Mutating a nanobody against a DUF2799 domain-containing protein from Vibrio

A lysine, held between two aspartates of the binder, stood out at the site on this target, a DUF2799 domain-containing protein from Vibrio. It projected from a helix that also bore hydrophobic side chains, and nearby loops supplied much of the remaining surface. The binder was a nanobody of 121 residues.

Target sequence: MKNIEIKWTKKAAVICCVLALTACANTSEDYAKAGDWTSVGYSDGVKGKPHRTAGDFKGYDTVNVNDYAQGYLKGVKEYCNPNHAYQIGLSGNYYEGVCEGTPDSQKFRMEWQRGWSDSQLNK

Starting binder sequence: QVQLVESGGGLVQAGGSLRLSCAASGYTDSIMWIGWFRQAPGKEREGVAAMFLLDGDTLYADSVKGRFTISRDKGKNTVYLQMDSLKPEDTATYYCAARLRSSSSRGKLQWGQGTQVTVSS

The two are predicted to dock like this:
Amino acid sequence: MKNIEIKWTKKAAVICCVLALTACANTSEDYAKAGDWTSVGYSDGVKGKPHRTAGDFKGYDTVNVNDYAQGYLKGVKEYCNPNHAYQIGLSGNYYEGVCEGTPDSQKFRMEWQRGWSDSQLNK
Amino acid sequence: QVQLVESGGGLVQAGGSLRLSCAASGYTDSIMWIGWFRQAPGKEREGVAAMFLLDGDTLYADSVKGRFTISRDKGKNTVYLQMDSLKPEDTATYYCAARLRSSSSRGKLQWGQGTQVTVSS
């Protein structure tokens, strides 16, 4: 616990400086290198990527899995808005099924499929 | 693996209430949310309600808002669906399903066996 608190305080200060310098173009790997696991999770969720598992975290020295999960949940809730699904499909972005299990998931999947089909007509 | 067992279904008159339970067991730390679904004969399965287990936030289908409430036991992996003001159109087999965090099971849900709810007029 004490080591986590000390690292969190130092990481928070580093994250603020890095975010101020790179806010316009950060990738999820940039957030991971900065130790900002909330932003890593959010980036994955908002893009509709699957939740990372233990194997996906190998190669990192420190991972805050709770921060990742909280960021991921926030991102996936934004992604799973059915009103966005047509445009996601139209853009050629594959639906990985991350919204399944919610009441609106059928509407999301149907709207995504409609956009996806329209995107194939303009190939 | 995660196992889900529903209970609490039955026959009830319109305007009545039932409470369904979904008990989760196994590797339950992998569950991101639990949802309730229903399927009437000859119709497609539809989502009813869901709860995000990390923050307790809930979602409802428009057809059940104000009548159904999803909740959970504190410290347990049991999720409930309180169904009030039941209508004959609520007659269906009700299923709970869990969305798991897993790279090998993208989009796949773990399903319970279902419990029958019949609402007579």

Every structure and binding outcome described here was computed, and none was measured. Numbering runs sequentially along each chain and follows no antibody convention.

In the starting model, the binder's second complementarity-determining loop (CDR2) lay along the target helix carrying Leu73 and that lysine, Lys77. CDR1 reached both the helix and the target loop from Val98 to Pro103, while CDR3 met this loop and the target's Pro50 and His51. Each variant was made from the working design, meaning the best so far, and compared with it.

(1) The first variant had alanine in place of Ser103, a CDR3 residue that grazed the target's Thr53 and Asp56. The mutation was predicted to render the binder less sticky. Alanine kept only the faint contact with Thr53, although the binder's Arg99 now rested against target Val98. The serine hydroxyl may have suited this polar edge better than a bare methyl group did.

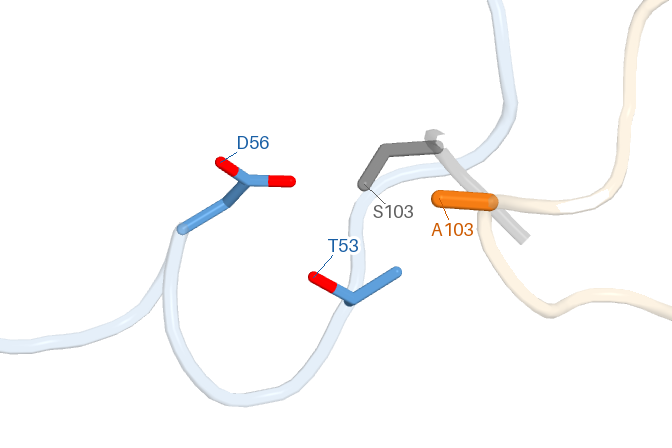
Alanine in place of binder Ser103 near target Thr53 and Asp56, with the old side chain in gray, the new in orange and target residues in blue. Each close-up shows one of several predicted models, with close polar atoms joined by dashes; a bond that most other predictions lack is treated as absent in the text.

(2) Arginine was put in place of Ser102 in CDR3, which only brushed target Thr53. This mutation severely compromised predicted affinity. No reliable bound arrangement emerged, so new contacts could not be assigned. A long, positively charged side chain may have been hard to accommodate here.

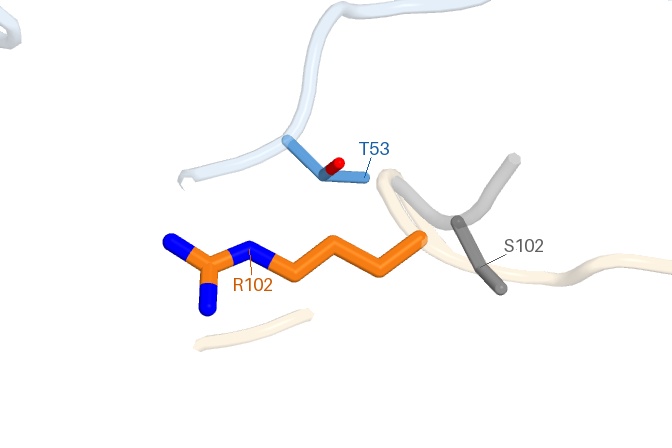
Arginine in place of binder Ser102, with target Thr53.

(3) This variant combined valine in place of Leu54, glycine in place of Leu59 and leucine in place of Ser103. In CDR2, Leu54 had lain against target Ala69, Gln70 and Leu73, and Leu59 against target Thr102 and Pro103; Ser103 had skimmed target Thr53 and Asp56. The prediction was that the mutations together greatly weakened binding. The binder could not be placed with confidence. Trimming two leucines plausibly removed useful hydrophobic surface, but no one mutation could be blamed.

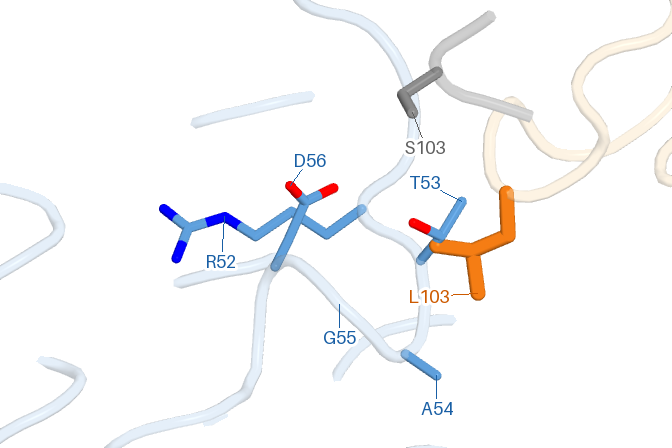
Leucine in place of binder Ser103, laid onto the earlier design's pose, with target Arg52, Thr53, Ala54, Gly55 and Asp56.

(4) Aspartate went in place of Ser102, at the fringe of target Thr53. Computed binding was about level with that of the working design, which was retained. Aspartate touched Thr53 just as lightly, suggesting that a short polar side chain fitted without adding anything.

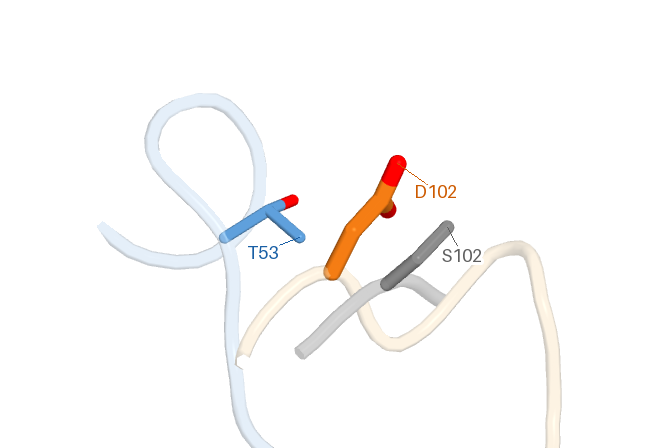
Aspartate in place of binder Ser102, with target Thr53.

(5) The next mutation was glutamine in place of Leu54, the CDR2 residue seated on target Ala69, Gln70 and Leu73. Judged against the working design, the variant's modelled hold was far looser, and its position on the target was uncertain. Glutamine is close to leucine in size, so its polar amide was probably a poor match for this largely nonpolar patch.

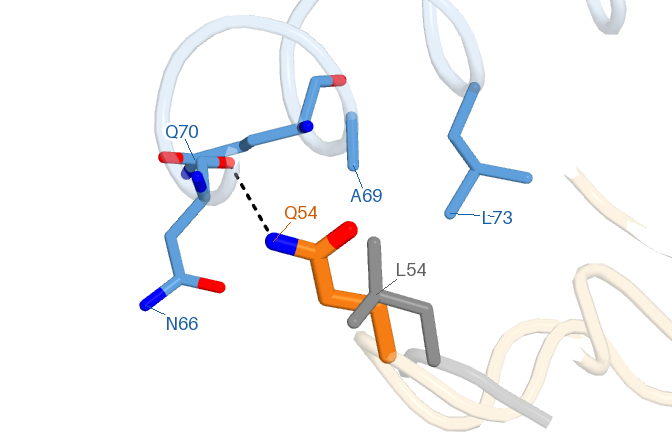
Glutamine in place of binder Leu54, with target Asn66, Ala69, Gln70 and Leu73.

(6) Lysine was introduced in place of Arg106, which leaned from CDR3 onto target Pro50. In this variant, the binder's predicted hold was weaker. Lysine preserved both the positive charge and the packing against Pro50, so the contacts did not explain the loss.

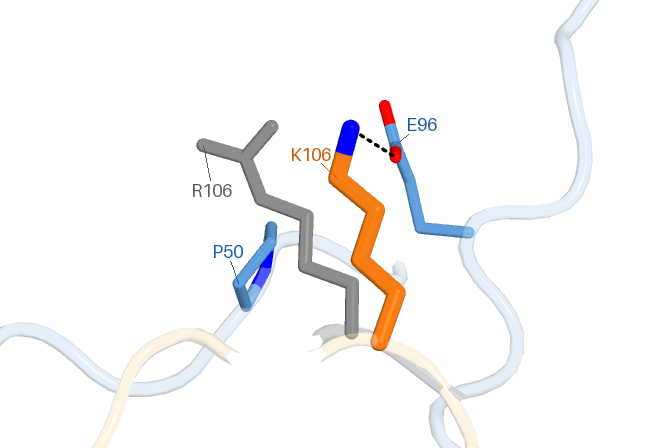
Lysine in place of binder Arg106, with target Pro50 and Glu96.

(7) Leucine was tried in place of Ser102, the light contact with target Thr53. By computation, it rendered the binder far less sticky, leaving no dependable model of the complex. Since aspartate had been tolerated and arginine had not, the position appeared to prefer side chains that were both small and polar.

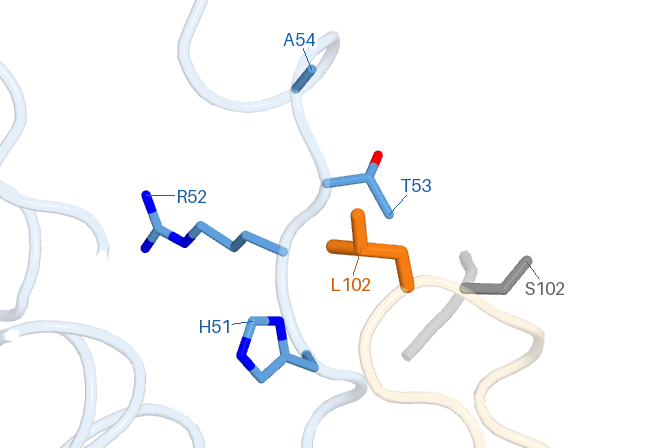
Leucine in place of binder Ser102, laid onto the earlier design's pose, with target His51, Arg52, Thr53 and Ala54.

(8) Glycine in place of Leu54 removed the side chain that met target Ala69, Gln70 and Leu73. The mutation sharply compromised expected affinity, and no convincing bound structure was found. Glycine offers little packing surface and makes a loop more flexible. Together with the glutamine result, this implied a need for hydrophobic bulk against the helix.

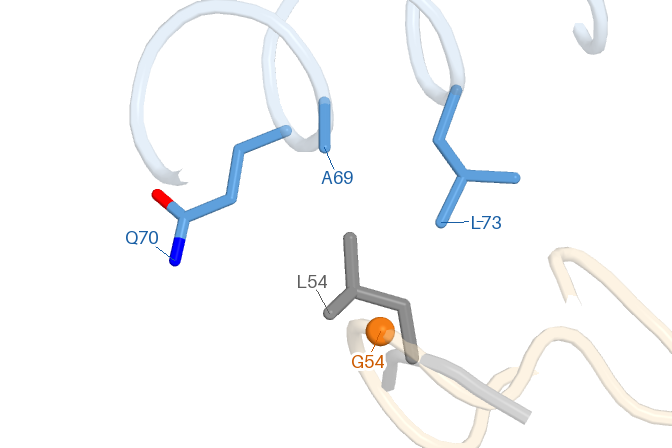
Glycine in place of binder Leu54, with target Ala69, Gln70 and Leu73.

(9) This variant carried isoleucine in place of Leu109, a CDR3 residue resting on target Glu100 and Gly101. The calculation indicated that it greatly weakened binding, and gave no trustworthy placement. The two residues are isomers, so shape was the likely cause: isoleucine branches nearer the backbone and may have fitted badly against the target loop.

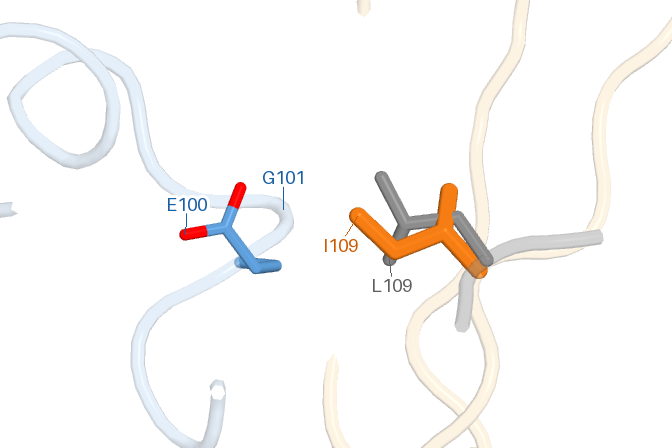
Isoleucine in place of binder Leu109, laid onto the earlier design's pose, with target Glu100 and Gly101.

(10) Histidine was put in place of Trp33 in CDR1. The tryptophan had contacted target Val76, Val98, Cys99, Gly101 and Thr102 and formed a hydrogen bond to the backbone of Glu100. Predicted binding went up, and this variant became the working design. Histidine kept the hydrogen bond and the Gly101 contact. Elsewhere, binder Asp57 gained packing against target Lys77, and binder Arg99 a hydrogen bond to the backbone of target Gly97. The smaller ring may have let neighboring residues settle closer.

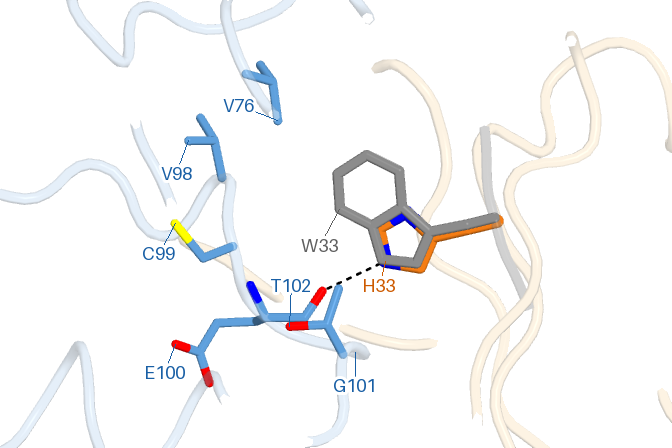
Histidine in place of binder Trp33, with target Val76 and Val98 through Thr102.

(11) With His33 retained, tyrosine went in place of Phe52, whose ring lay in CDR2 against target Leu73 and Lys77. Judged against the working design, the variant's computed hold was firmer, and the mutation was carried forward. Tyrosine touched the same residues, so the contacts left the gain unexplained. Its hydroxyl may have suited the polar surroundings of the lysine while the ring preserved the packing.

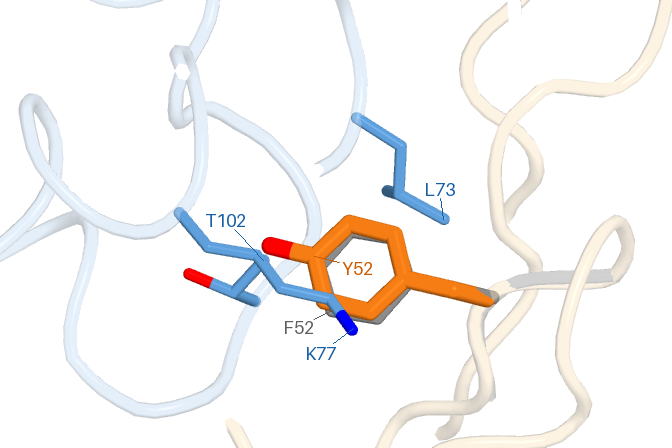
Tyrosine in place of binder Phe52, with target Leu73, Lys77 and Thr102.

(12) Methionine was introduced in place of Leu109, which at this stage sat against target Gly101. In this variant, the binder's modelled hold was weaker, even though methionine reached Glu100 as well as Gly101. As with isoleucine, the result suggested that leucine's particular shape mattered more than hydrophobicity alone.

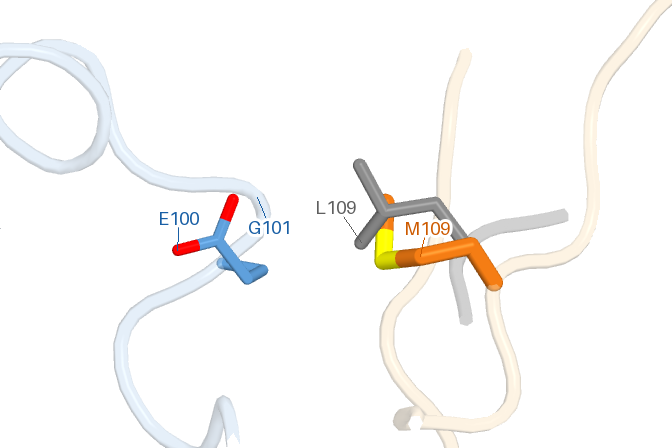
Methionine in place of binder Leu109, with target Glu100 and Gly101.

(13) Three mutations came together: leucine in place of His33 and, in CDR3, lysine in place of Arg99 and asparagine in place of Arg106. His33 had hydrogen-bonded to the target's Glu100 backbone and touched Gly101 and Thr102. Arg99 had packed against target Val98 and hydrogen-bonded to the backbone of Gly97 and Val98, while Arg106 by now only grazed target Glu96. The combination was predicted to render the binder stickier, and it became the working design. Leu33 and Lys99 kept their predecessors' packing without the hydrogen bonds, Asn106 still grazed Glu96, and binder Met32 lost its contact with target His51. These changes did not account for the gain, and no single mutation could be credited.

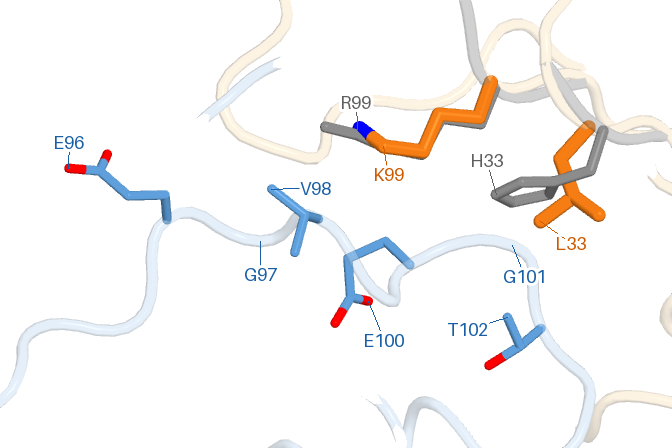
Leucine in place of binder His33 and lysine in place of Arg99, with target Glu96, Gly97, Val98, Glu100, Gly101 and Thr102.

(14) Tryptophan was tried in place of Asp55, a CDR2 residue that touched target Leu73 and formed a salt bridge with Lys77. The mutation badly compromised predicted affinity, and the complex could not be modelled reliably. Loss of the charge pair, crowding by the large ring, or both were plausible causes.

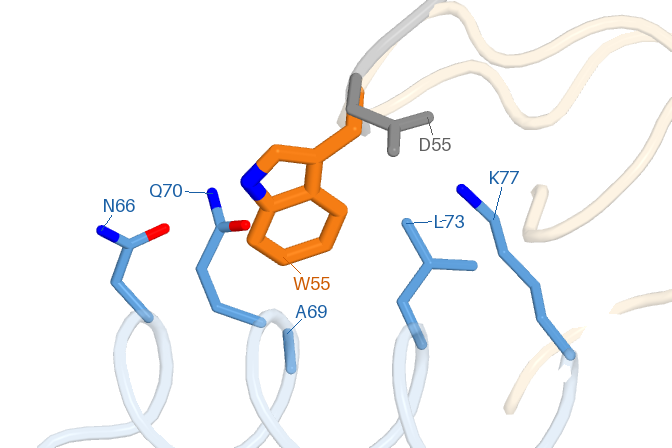
Tryptophan in place of binder Asp55, laid onto the earlier design's pose, with target Asn66, Ala69, Gln70, Leu73 and Lys77.

(15) This variant had isoleucine in place of Ala50 in CDR2, with glycine in place of Arg101 and leucine in place of Gly107 in CDR3. Ala50 had brushed target Gly101 and Pro103, Arg101 had packed against and hydrogen-bonded to target His51, and Gly107 had skimmed target Glu96, Gly97 and Glu100. The prediction was that the set greatly weakened binding. No credible bound arrangement remained. Added bulk near the loop or loss of the His51 contact could have been responsible, but the effects were inseparable.

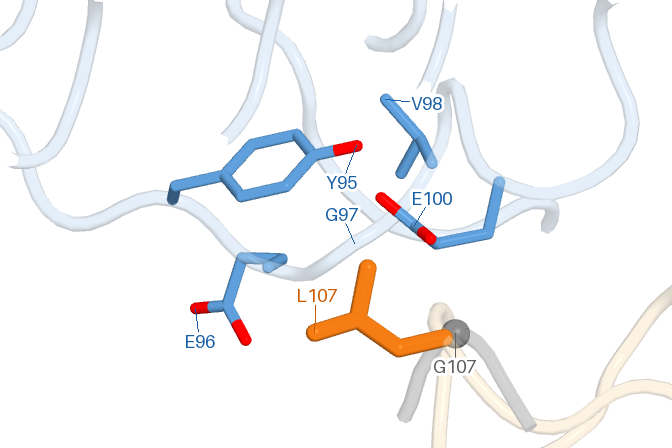
Leucine in place of binder Gly107, laid onto the earlier design's pose, with target Tyr95, Glu96, Gly97, Val98 and Glu100.

The best design overall was variant 13, which differed from the start in carrying Leu33, Tyr52, Lys99 and Asn106. Its interface was modelled with confidence, and its predicted binding was far better than that of the starting design.

Final binder sequence: QVQLVESGGGLVQAGGSLRLSCAASGYTDSIMLIGWFRQAPGKEREGVAAMYLLDGDTLYADSVKGRFTISRDKGKNTVYLQMDSLKPEDTATYYCAAKLRSSSSNGKLQWGQGTQVTVSS

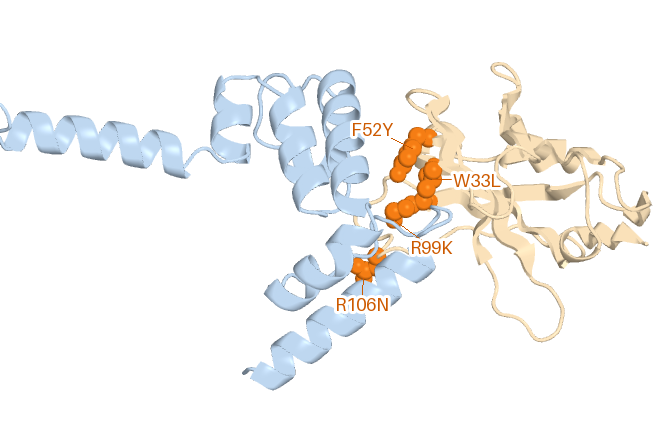
The whole final complex, with the target in pale blue, the binder in pale orange and the side chains that differ from the start as orange spheres.

Along the target helix, the predictions favored hydrophobic packing beside negative charge: binder Leu54 against Ala69, Gln70 and Leu73, Tyr52 against Leu73 and Lys77, and Asp55 and Asp57 paired with Lys77. On the target loop, they favored leucine at binder position 109 and something smaller than tryptophan at 33, although Leu33, Lys99 and Asn106 were supported only as a set. The binder's Phe37 and Leu59 also covered this loop, while its Met32 met target Tyr72 and its Arg101 met target His51; none of these four was varied alone.

Small polar residues were preferred at binder positions 102 and 103. The changes to avoid, according to the predictions, were a polar or absent side chain at 54, tryptophan at 55, bulk at 102, and even the conservative exchanges to lysine at 106 or to isoleucine or methionine at 109.